# Editing a minibinder against beta-glucanase

The target is a bacterial beta-glucanase.

Target sequence: MTSTHTSARWRRLAIPAALALAGAVALTPAGHAAPAAAPAAGFSDDFDGPAGSPADGSKWNYETGDNNGNNHERQWYTAGAANGALDGQGHLVITAKKENSGNNCWYGACQYTSARLNTAGKFSQAYGHLEVRMKLPRGQGMWPAFWMLGGGQWPDDGEIDIMENIGKEPNTVHGTIHGPGYSGAGGIGAAFNGPNFSDDFHTYAVDWSPDKIVWLVDGQAYQTRTPADLNGKKWVYDHPFYLILNLAVGGDWPGDPDGSTQFPQQLVVDYVHVS

Starting binder sequence: HSNRAGNPLPSKRRYLADLKEMLVEFIASVAAADGGSGEGFRALFASDDDDANDNSEAGKRNRENRFQFQRLLRQIEDAERDLAAAEAADAARR

Predicted starting complex, target first:
């Protein structure tokens, strides 16, 4: 008995003003977006803009190439909107495609394209709350990430991985730090096990203070790191870092795409907020 | 997520040394968890087929450890190649 329109209209007309006012205040419409962060000295991109346009060039750089074959990743990152465009609905959409781009990768003719964006030279910050809201791609070989670099020589200048996921493990996201003596496979981190992260948007964040980093998924803290966790190795998370968003394809950790992998795949980013 | 392109030779040498130390520490941790049996250590060198269907906690741990071990070995090999290429280029300029 779901569609008695007379009954529904009668109930709406009987609503006390106090309940309607409380409901309207508590449910202030905000579309799909989380409440905007208060204006501050941080960074904000809600990815508003016309469908098909690139991310705001005053905020983002597009990297190009195969990431120098690092991690044996198989994508060619392209410049501009072809693999990283706004959708007109308040999202940045990073699209991995199976296609011959005409470029050469470390393994021969490149078979995949994708995008990697960063804020180097445009935005860096030490400390704060750094948050992304995004919906992850699915399938073997997908390696989406939101992360940060210190801008100097790696790994001495540090890396903070706010969210990494590999497509073969759709229920798991990772938070990791890399520094001198604890980098690459020796990075220090933890996994968060949850729902299938490709089914919906989630928030991924760090709370970063001078001597502590806390990772959160949907506002739930799951990992805390301090200098004590480094066993005498150097804590390097004490200076500005810049932001990176990418969708890598293949690599040592995720493994390569296989016959089950469907293309195109998309990392859909609702916002990046730093306060 | 690693970004070591363009590092000078001393930084490349230190990075390789750090990876080798990480490997030593990793092997020691596997051996410590082994309780002297040698099984976990030997599993680092096993084929994936040898324990693919072992659903015990030890079997899962052994596969996870072997994956990490192999990943670290690949990173060492890549770092060795990167350093050797950089040393050869530097020698050619002299």
């Amino acid at each position: 008995m779901t569609s008695t329109h007379t009954s529904a209209r009668w109930r709406r007309l009987a609503i006390p003003a106090a309940l309607a006012l409380a409901g309207a205040v508590a449910l202030t419409p905000a579309g799909h977006a989380a409440p905007a962060a208060a204006p501050a000295a941080g960074f904000s991109d809600d990815f508003d803009g016309p469908a098909g346009s690139p991310a705001d060039g005053s905020k983002w750089n597009y990297e190009t190439g195969d990431n120098n074959g690092n991690n044996h990743e198989r994508q060619w990152y392209t410049a501009g909107a072809a693999n990283g465009a706004l959708d007109g609905q308040g999202h940045l959409v990073i699209t991995a495609k199976k296609e011959n781009s005409g470029n050469n990768c470390w393994y021969g003719a490149c078979q995949y394209t994708s995008a990697r964006l960063n804020t180097a030279g445009k935005f860096s910050q030490a400390y704060g709350h750094l948050e992304v809201r995004m919906k992850l791609p699915r399938g073997q070989g997908m390696w989406p990430a939101f992360w940060m670099l210190g801008g100097g020589q790696w790994p001495d200048d540090g890396e903070i991985d706010i969210m990494e996921n590999i497509g073969k493990e759709p229920n798991t996201v990772h938070g990791t730090i890399h520094g001198p003596g604890y980098s690459g496979a020796g990075g220090i981190g933890a996994a968060f096990n949850g729902p299938n992260f490709s089914d919906d948007f989630h928030t991924y964040a760090v709370d970063w203070s001078p001597d502590k980093i806390v990772w959160l998924v949907d506002g739930q803290a799951y990992q805390t790191r301090t200098p004590a966790d480094l066993n005498g190795k150097k804590w390097v998370y004490d200076h500005p870092f810049y932001l990176i968003l990418n969708l890598a394809v293949g690599g040592d950790w995720p493994g390569d795409p296989d016959g089950s992998t469907q293309f195109p795949q998309q990392l859909v980013v609702d916002y990046v907020h730093v306060s | 997520h690693s970004n070591r392109a363009g590092n000078p030779l001393p930084s490349k040498r230190r990075y390789l040394a750090d990876l080798k130390e990480m490997l030593v520490e990793f092997i020691a941790s596997v051996a410590a968890a082994d309780g002297g049996s040698g099984e976990g250590f030997r599993a680092l060198f096993a084929s994936d087929d040898d324990d693919a269907n072992d659903n015990s906690e030890a079997g899962k741990r052994n596969r996870e450890n072997r994956f990490q071990f192999q990943r670290l070995l690949r990173q060492i090999e890549d770092a060795e190649r990167d350093l050797a290429a950089a040393e050869a280029a530097d020698a050619a300029r002299r």

All structures and binding outcomes here are computational predictions, and none has been measured.

## 1. Mutant R14Y

Problem: The starting binder is the first working design, and its contacts are unknown because it cannot be reliably placed on the target. Is R14Y, in its first helix, a threat to binding?

Solution: Yes, binding is predicted to worsen, so R14 stays. Tyrosine trades a positive charge for an aromatic ring, but the mutant's placement is too uncertain to explain the loss.

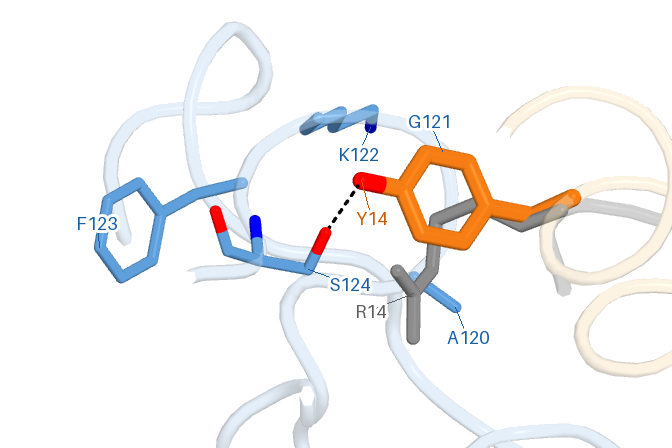
R14Y near target G121, K122 and F123, with the old binder overlaid on the new pose, the old side chain gray, the new one orange and target residues blue. These views use one predicted model apiece and draw its polar contacts as dashes; the text counts only contacts that most of the models share.

## 2. Mutant Q75F

Problem: Q75F replaces a polar amide in helix 3, its partners unknown, with a hydrophobic ring. Is this a stronger or a weaker binder than the working design?

Solution: A weaker one, by prediction, and Q75 is retained. No dependable pose emerges to show why.

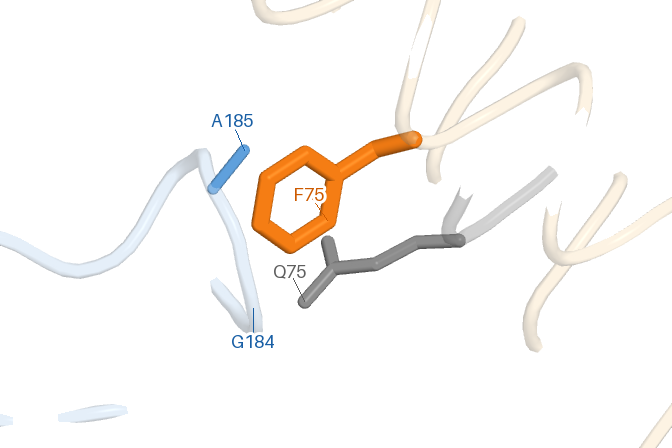
Q75F with target G184 and A185.

## 3. Mutant Y15L

Problem: Binder Y15, in helix 1, cannot yet be assigned contacts. Is Y15L, which substitutes a smaller aliphatic side chain, favourable for binding?

Solution: No, it is computed to be unfavourable and is dropped. Hydrophobicity alone may not replace tyrosine, although the pose remains uncertain.

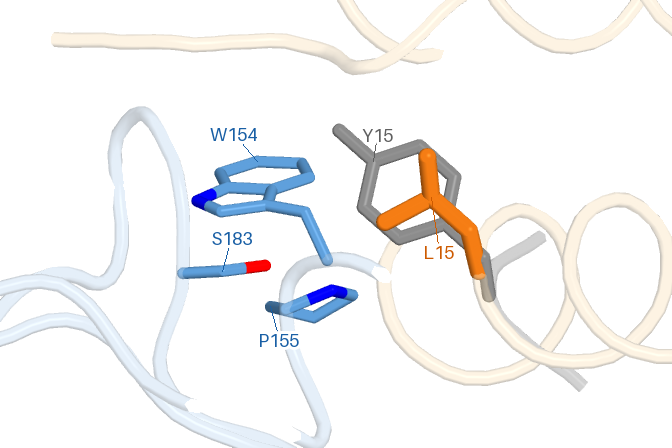
Y15L with target W154, P155 and S183.

## 4. Mutant H1S

Problem: H1S exchanges the imidazole at the start of the binder's N-terminal loop, whose contacts are unresolved, for a small hydroxyl group. Where does the mutant land relative to the working design?

Solution: Below it in predicted binding, so H1 stays. Without a trustworthy placement, the cause is open.

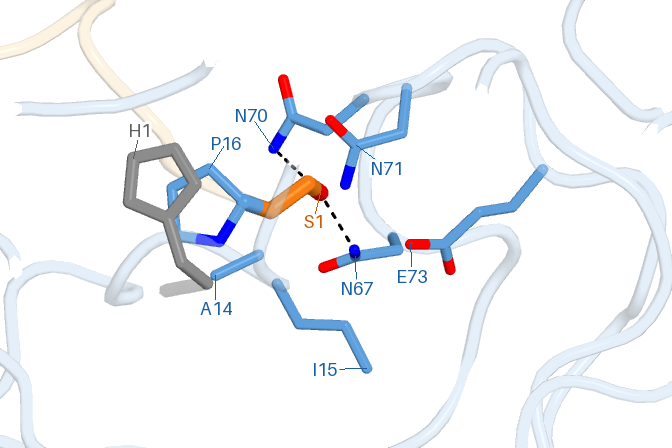
H1S with target N67, N70, N71 and E73.

## 5. Mutant Y15T

Problem: Y15T swaps the same unplaced helix 1 tyrosine for a short, polar, beta-branched residue. Is binding enhanced?

Solution: No, predicted binding is diminished and Y15 remains. The pose is again unreliable, but both leucine and threonine fall short, which suggests that the large aromatic side chain matters.

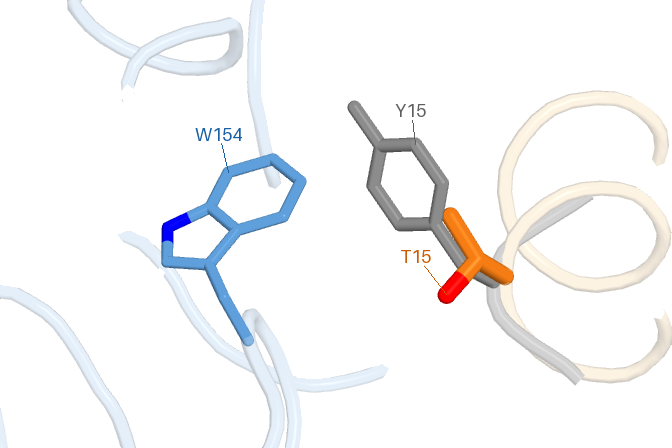
Y15T near target W154, with the old binder overlaid on the new pose.

## 6. Mutant D78H

Problem: D78H replaces a helix 3 carboxylate, with no established partners, by a mostly neutral ring. Does it weaken or strengthen the binder's grip?

Solution: It weakens the modelled grip, and D78 is kept. There are no reliable contacts from which to infer a reason.

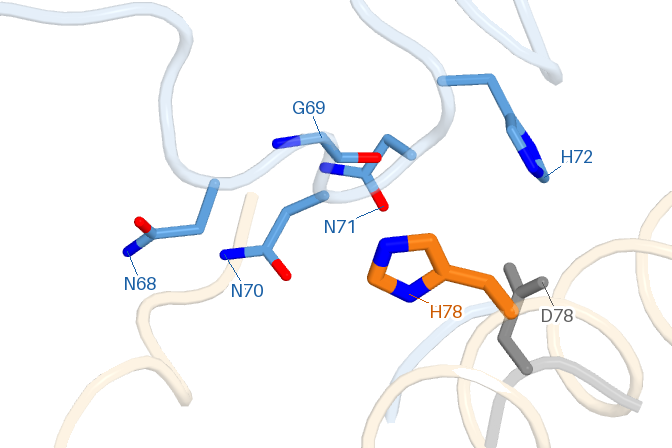
D78H with target N70, N71 and H72.

## 7. Mutant L72M

Problem: L72M turns a branched helix 3 leucine, its contacts also unknown, into a longer, more flexible methionine. Is there cause to worry about binding?

Solution: No, binding is predicted to improve, and L72M enters the working design. The binder now has a credible pose, with M72 against target W10 and A185. Methionine's flexibility may help the helix settle onto the surface.

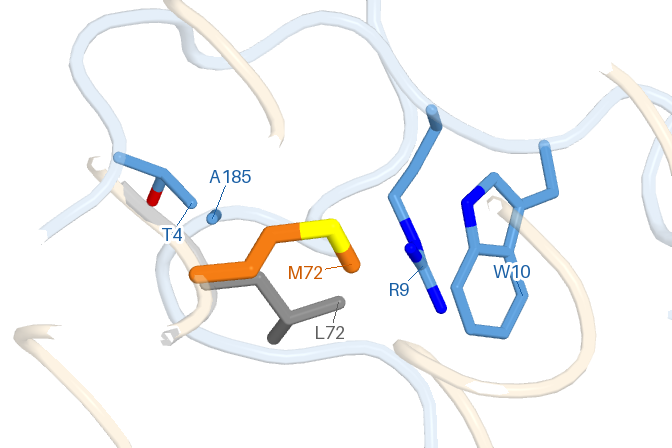
L72M with target R9, W10 and A185.

## 8. Mutant R71L

Problem: Binder R71, in helix 3, rests against target A185 and W253. Does R71L make a stronger or a weaker binder?

Solution: A stronger one in the prediction, so the edit is carried forward. The pose shifts, and L71 meets target A185 and D252. Arginine was providing packing with no salt bridge, a job that a compact, helix-friendly leucine plausibly does better.

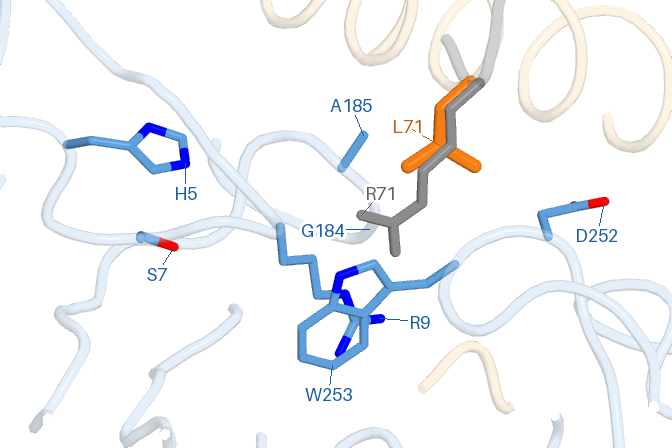
R71L with target A185, D252 and W253.

## 9. Mutant M72L

Problem: In the current pose, M72 of helix 3 only grazes target A185. Is restoring leucine with M72L a favourable change?

Solution: No, it is predicted to be unfavourable, and M72 stays. L72 does pack against target A185, but the binder shifts: its M22 leaves target G186, and its D78 moves away from target D252. Methionine may therefore matter more for seating the whole binder than for its own contact.

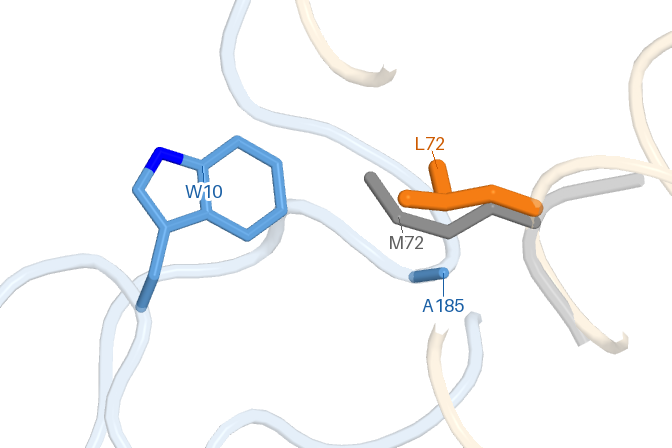
M72L with target W10 and A185.

## 10. Mutant N3W

Problem: Binder N3, in the N-terminal loop, makes only glancing contact with target N70. Where does the much bulkier N3W land relative to the working design?

Solution: On par in predicted binding, so it is not adopted. W3 merely brushes target N70 and W154, while binder H1 gains contact with target E164. The large ring probably buries too little surface to help.

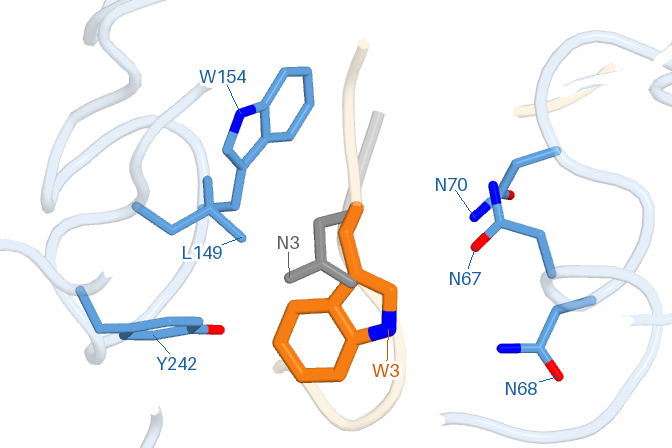
N3W with target N70, L149 and W154.

## 11. Mutant F67W

Problem: Binder F67, in helix 3, lies against target W253. Does enlarging the ring with F67W enhance binding?

Solution: No, computed binding is diminished, and F67 remains. W67 still contacts target W253, but the pose changes. The larger indole may force a poorer fit without reaching any new partner.

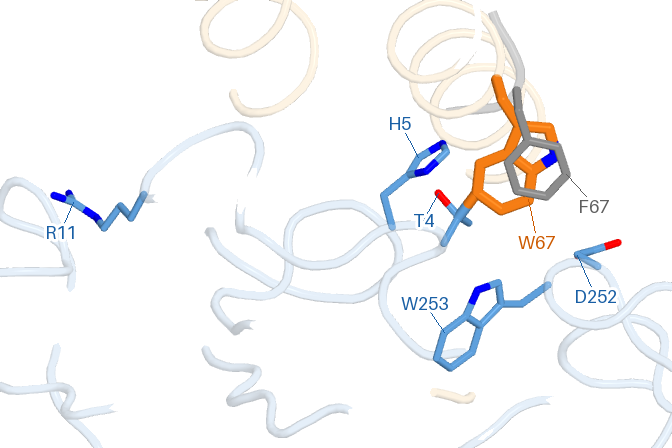
F67W with target D252 and W253.

## 12. Mutant R4T

Problem: Binder R4, in the N-terminal loop, leans on target W154. Does R4T weaken or strengthen the grip?

Solution: It strengthens the predicted grip and joins the working design. T4 keeps the contact as the pose shifts. Binder H1 gains a hydrogen bond to target W143 and packing with target E164, while binder S2 meets target W147. A short, neutral side chain seems to let the loop nestle among the target's tryptophans.

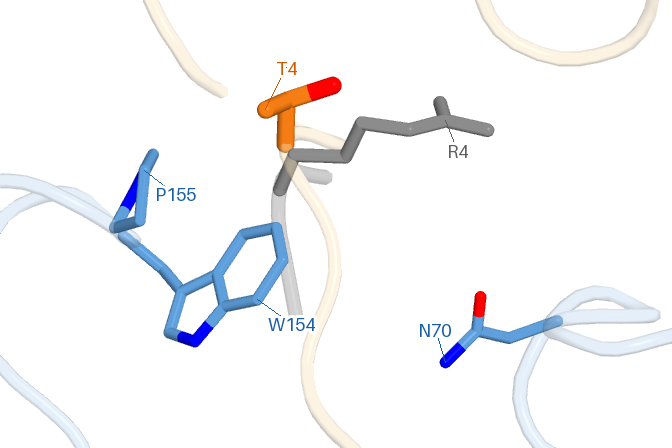
R4T with target N70, W154 and P155.

## 13. Mutant N7L

Problem: Binder N7, in the same loop, touches target Q153 and hydrogen-bonds to the backbone of target W154. Does the similarly sized N7L put binding at risk?

Solution: Yes, binding is predicted to be far worse, so N7 stays. Leucine still touches target Q153 but cannot make the hydrogen bond. Binder H1 also loses its bond to target W143, and binder S2 leaves target W147 and L149. The amide appears to anchor the whole loop.

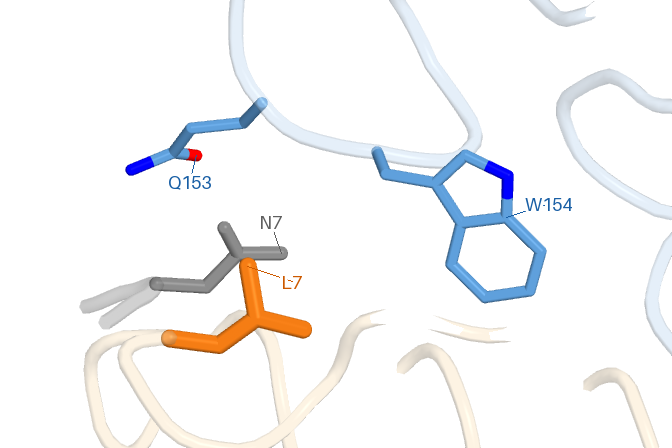
N7L with target Q153 and W154.

## 14. Mutant Y15R

Problem: Y15 of helix 1 now sits against target W154 and P155. Which better describes Y15R, a stronger binder or a weaker one?

Solution: A much weaker one, as modelled, and Y15 is retained. R15 contacts target W154 and hydrogen-bonds to target S183, but loses P155. Binder M72 gains packing with target A185, yet hydrogen bonds from binder H1 and S11 to target W143 and Q153, respectively, disappear. Together with Y15L and Y15T, this suggests that the tryptophan and proline patch prefers an aromatic partner.

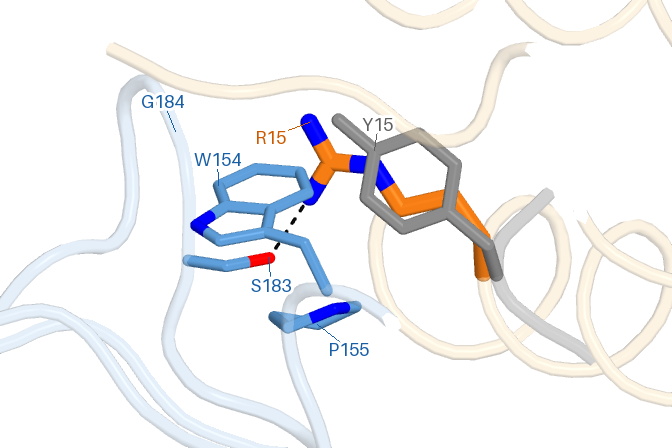
Y15R with target W154, P155 and S183.

## 15. Mutant Q68K

Problem: Binder Q68, in helix 3, hydrogen-bonds to the backbone of target A185. Is Q68K, which brings a longer, positively charged side chain, favourable?

Solution: Yes, it is predicted to be favourable and is carried forward. The hydrogen bond goes, but binder K68 and M72 both now pack against target A185. Lysine's hydrocarbon stem may suit that small nonpolar residue; no salt bridge appears that would credit the charge.

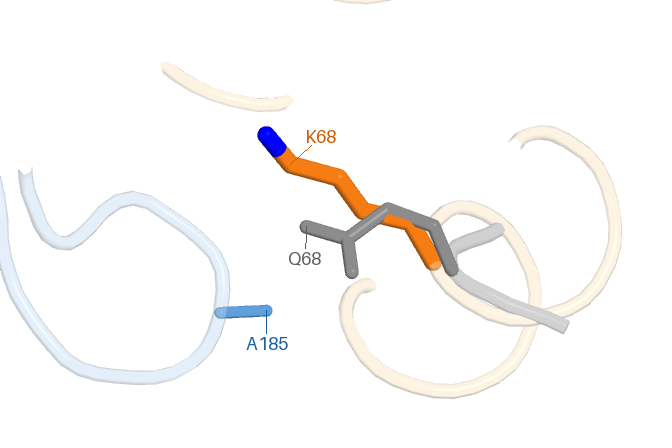
Q68K with target A185.

## 16. Mutant D78L

Problem: Binder D78, in helix 3, lies close to another negative charge, target D252. Where does the uncharged D78L land relative to the working design?

Solution: Below it in computed binding, so D78 stays. L78 contacts target H72, while binder R74 loses its contact with that histidine. Since D78H also fares worse, aspartate may help position R74, one helical turn away, enough to outweigh the repulsion.

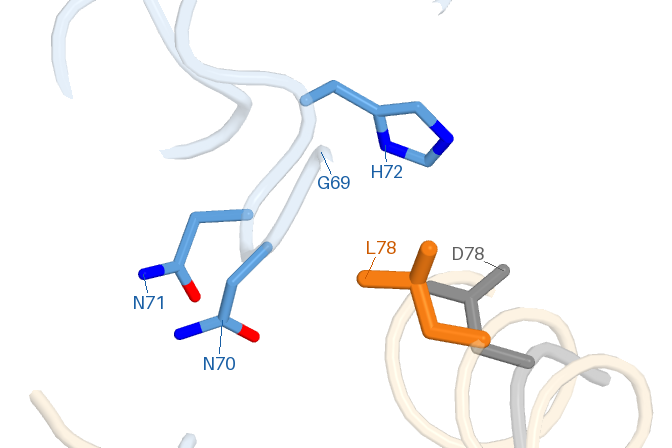
D78L with target N70, N71 and H72.

## 17. Mutant F67R

Problem: F67R replaces the helix 3 ring that rests on target W253 with a flexible, positively charged side chain. Is binding enhanced?

Solution: No, it is expected to diminish, and F67 is kept. R67 finds no lasting contact with the target. With tryptophan also falling short, the site seems to prefer a ring of phenylalanine's size.

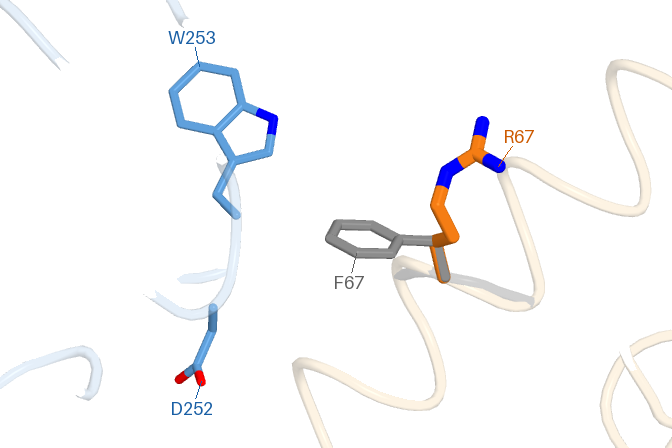
F67R with target D252 and W253.

## What this target wants from a binder

The best design overall is R4T + Q68K + R71L + L72M. It has a confidently modelled interface and is predicted to bind far better than the start.

Final binder sequence: HSNTAGNPLPSKRRYLADLKEMLVEFIASVAAADGGSGEGFRALFASDDDDANDNSEAGKRNRENRFKFQLMLRQIEDAERDLAAAEAADAARR

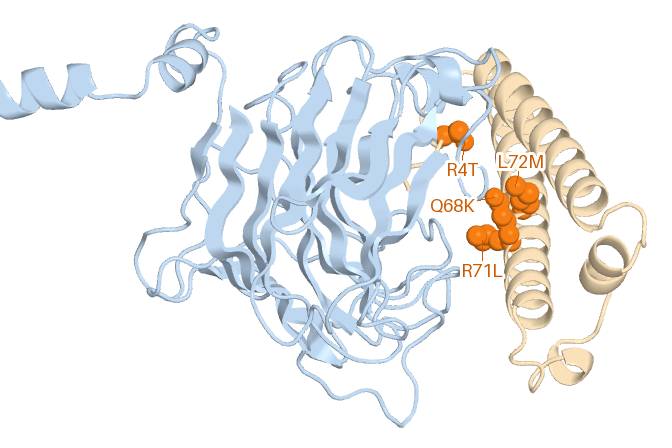
The final complex, with the target pale blue, the binder pale orange and side chains that differ from the start as orange spheres.

The predictions favor an N-terminal loop that fits closely among the target's tryptophans. Binder H1 and S2 together cover target W143, W147 and W154, and their backbones hydrogen-bond to target E159. Compact threonine is preferred to arginine at binder position 4, and position 7 calls for an amide that can bond to the backbone of target W154.

In helix 1, they favor aromatic Y15 against target W154 and P155. Binder R14 forms a salt bridge with target D156, which may explain why tyrosine serves less well at position 14. Binder S11 bonds to target Q153, binder M22 packs around target Y182, and binder E25 pairs with target K233, although no mutant tests these positions.

In helix 3, they favor phenylalanine at 67 against target W253, with K68, L71 and M72 gathered around target A185. Polar residues complete this face: binder Q75 bonds to the backbone of that alanine, and binder R74 forms a salt bridge with target D252, perhaps supported by binder D78.

The predictions argue most strongly against leucine at binder position 7 and arginine at 15. They also disfavor shrinking H1 or Y15, enlarging or charging F67, returning M72 to leucine, and making Q75 or D78 hydrophobic, even where that would remove an apparent charge clash.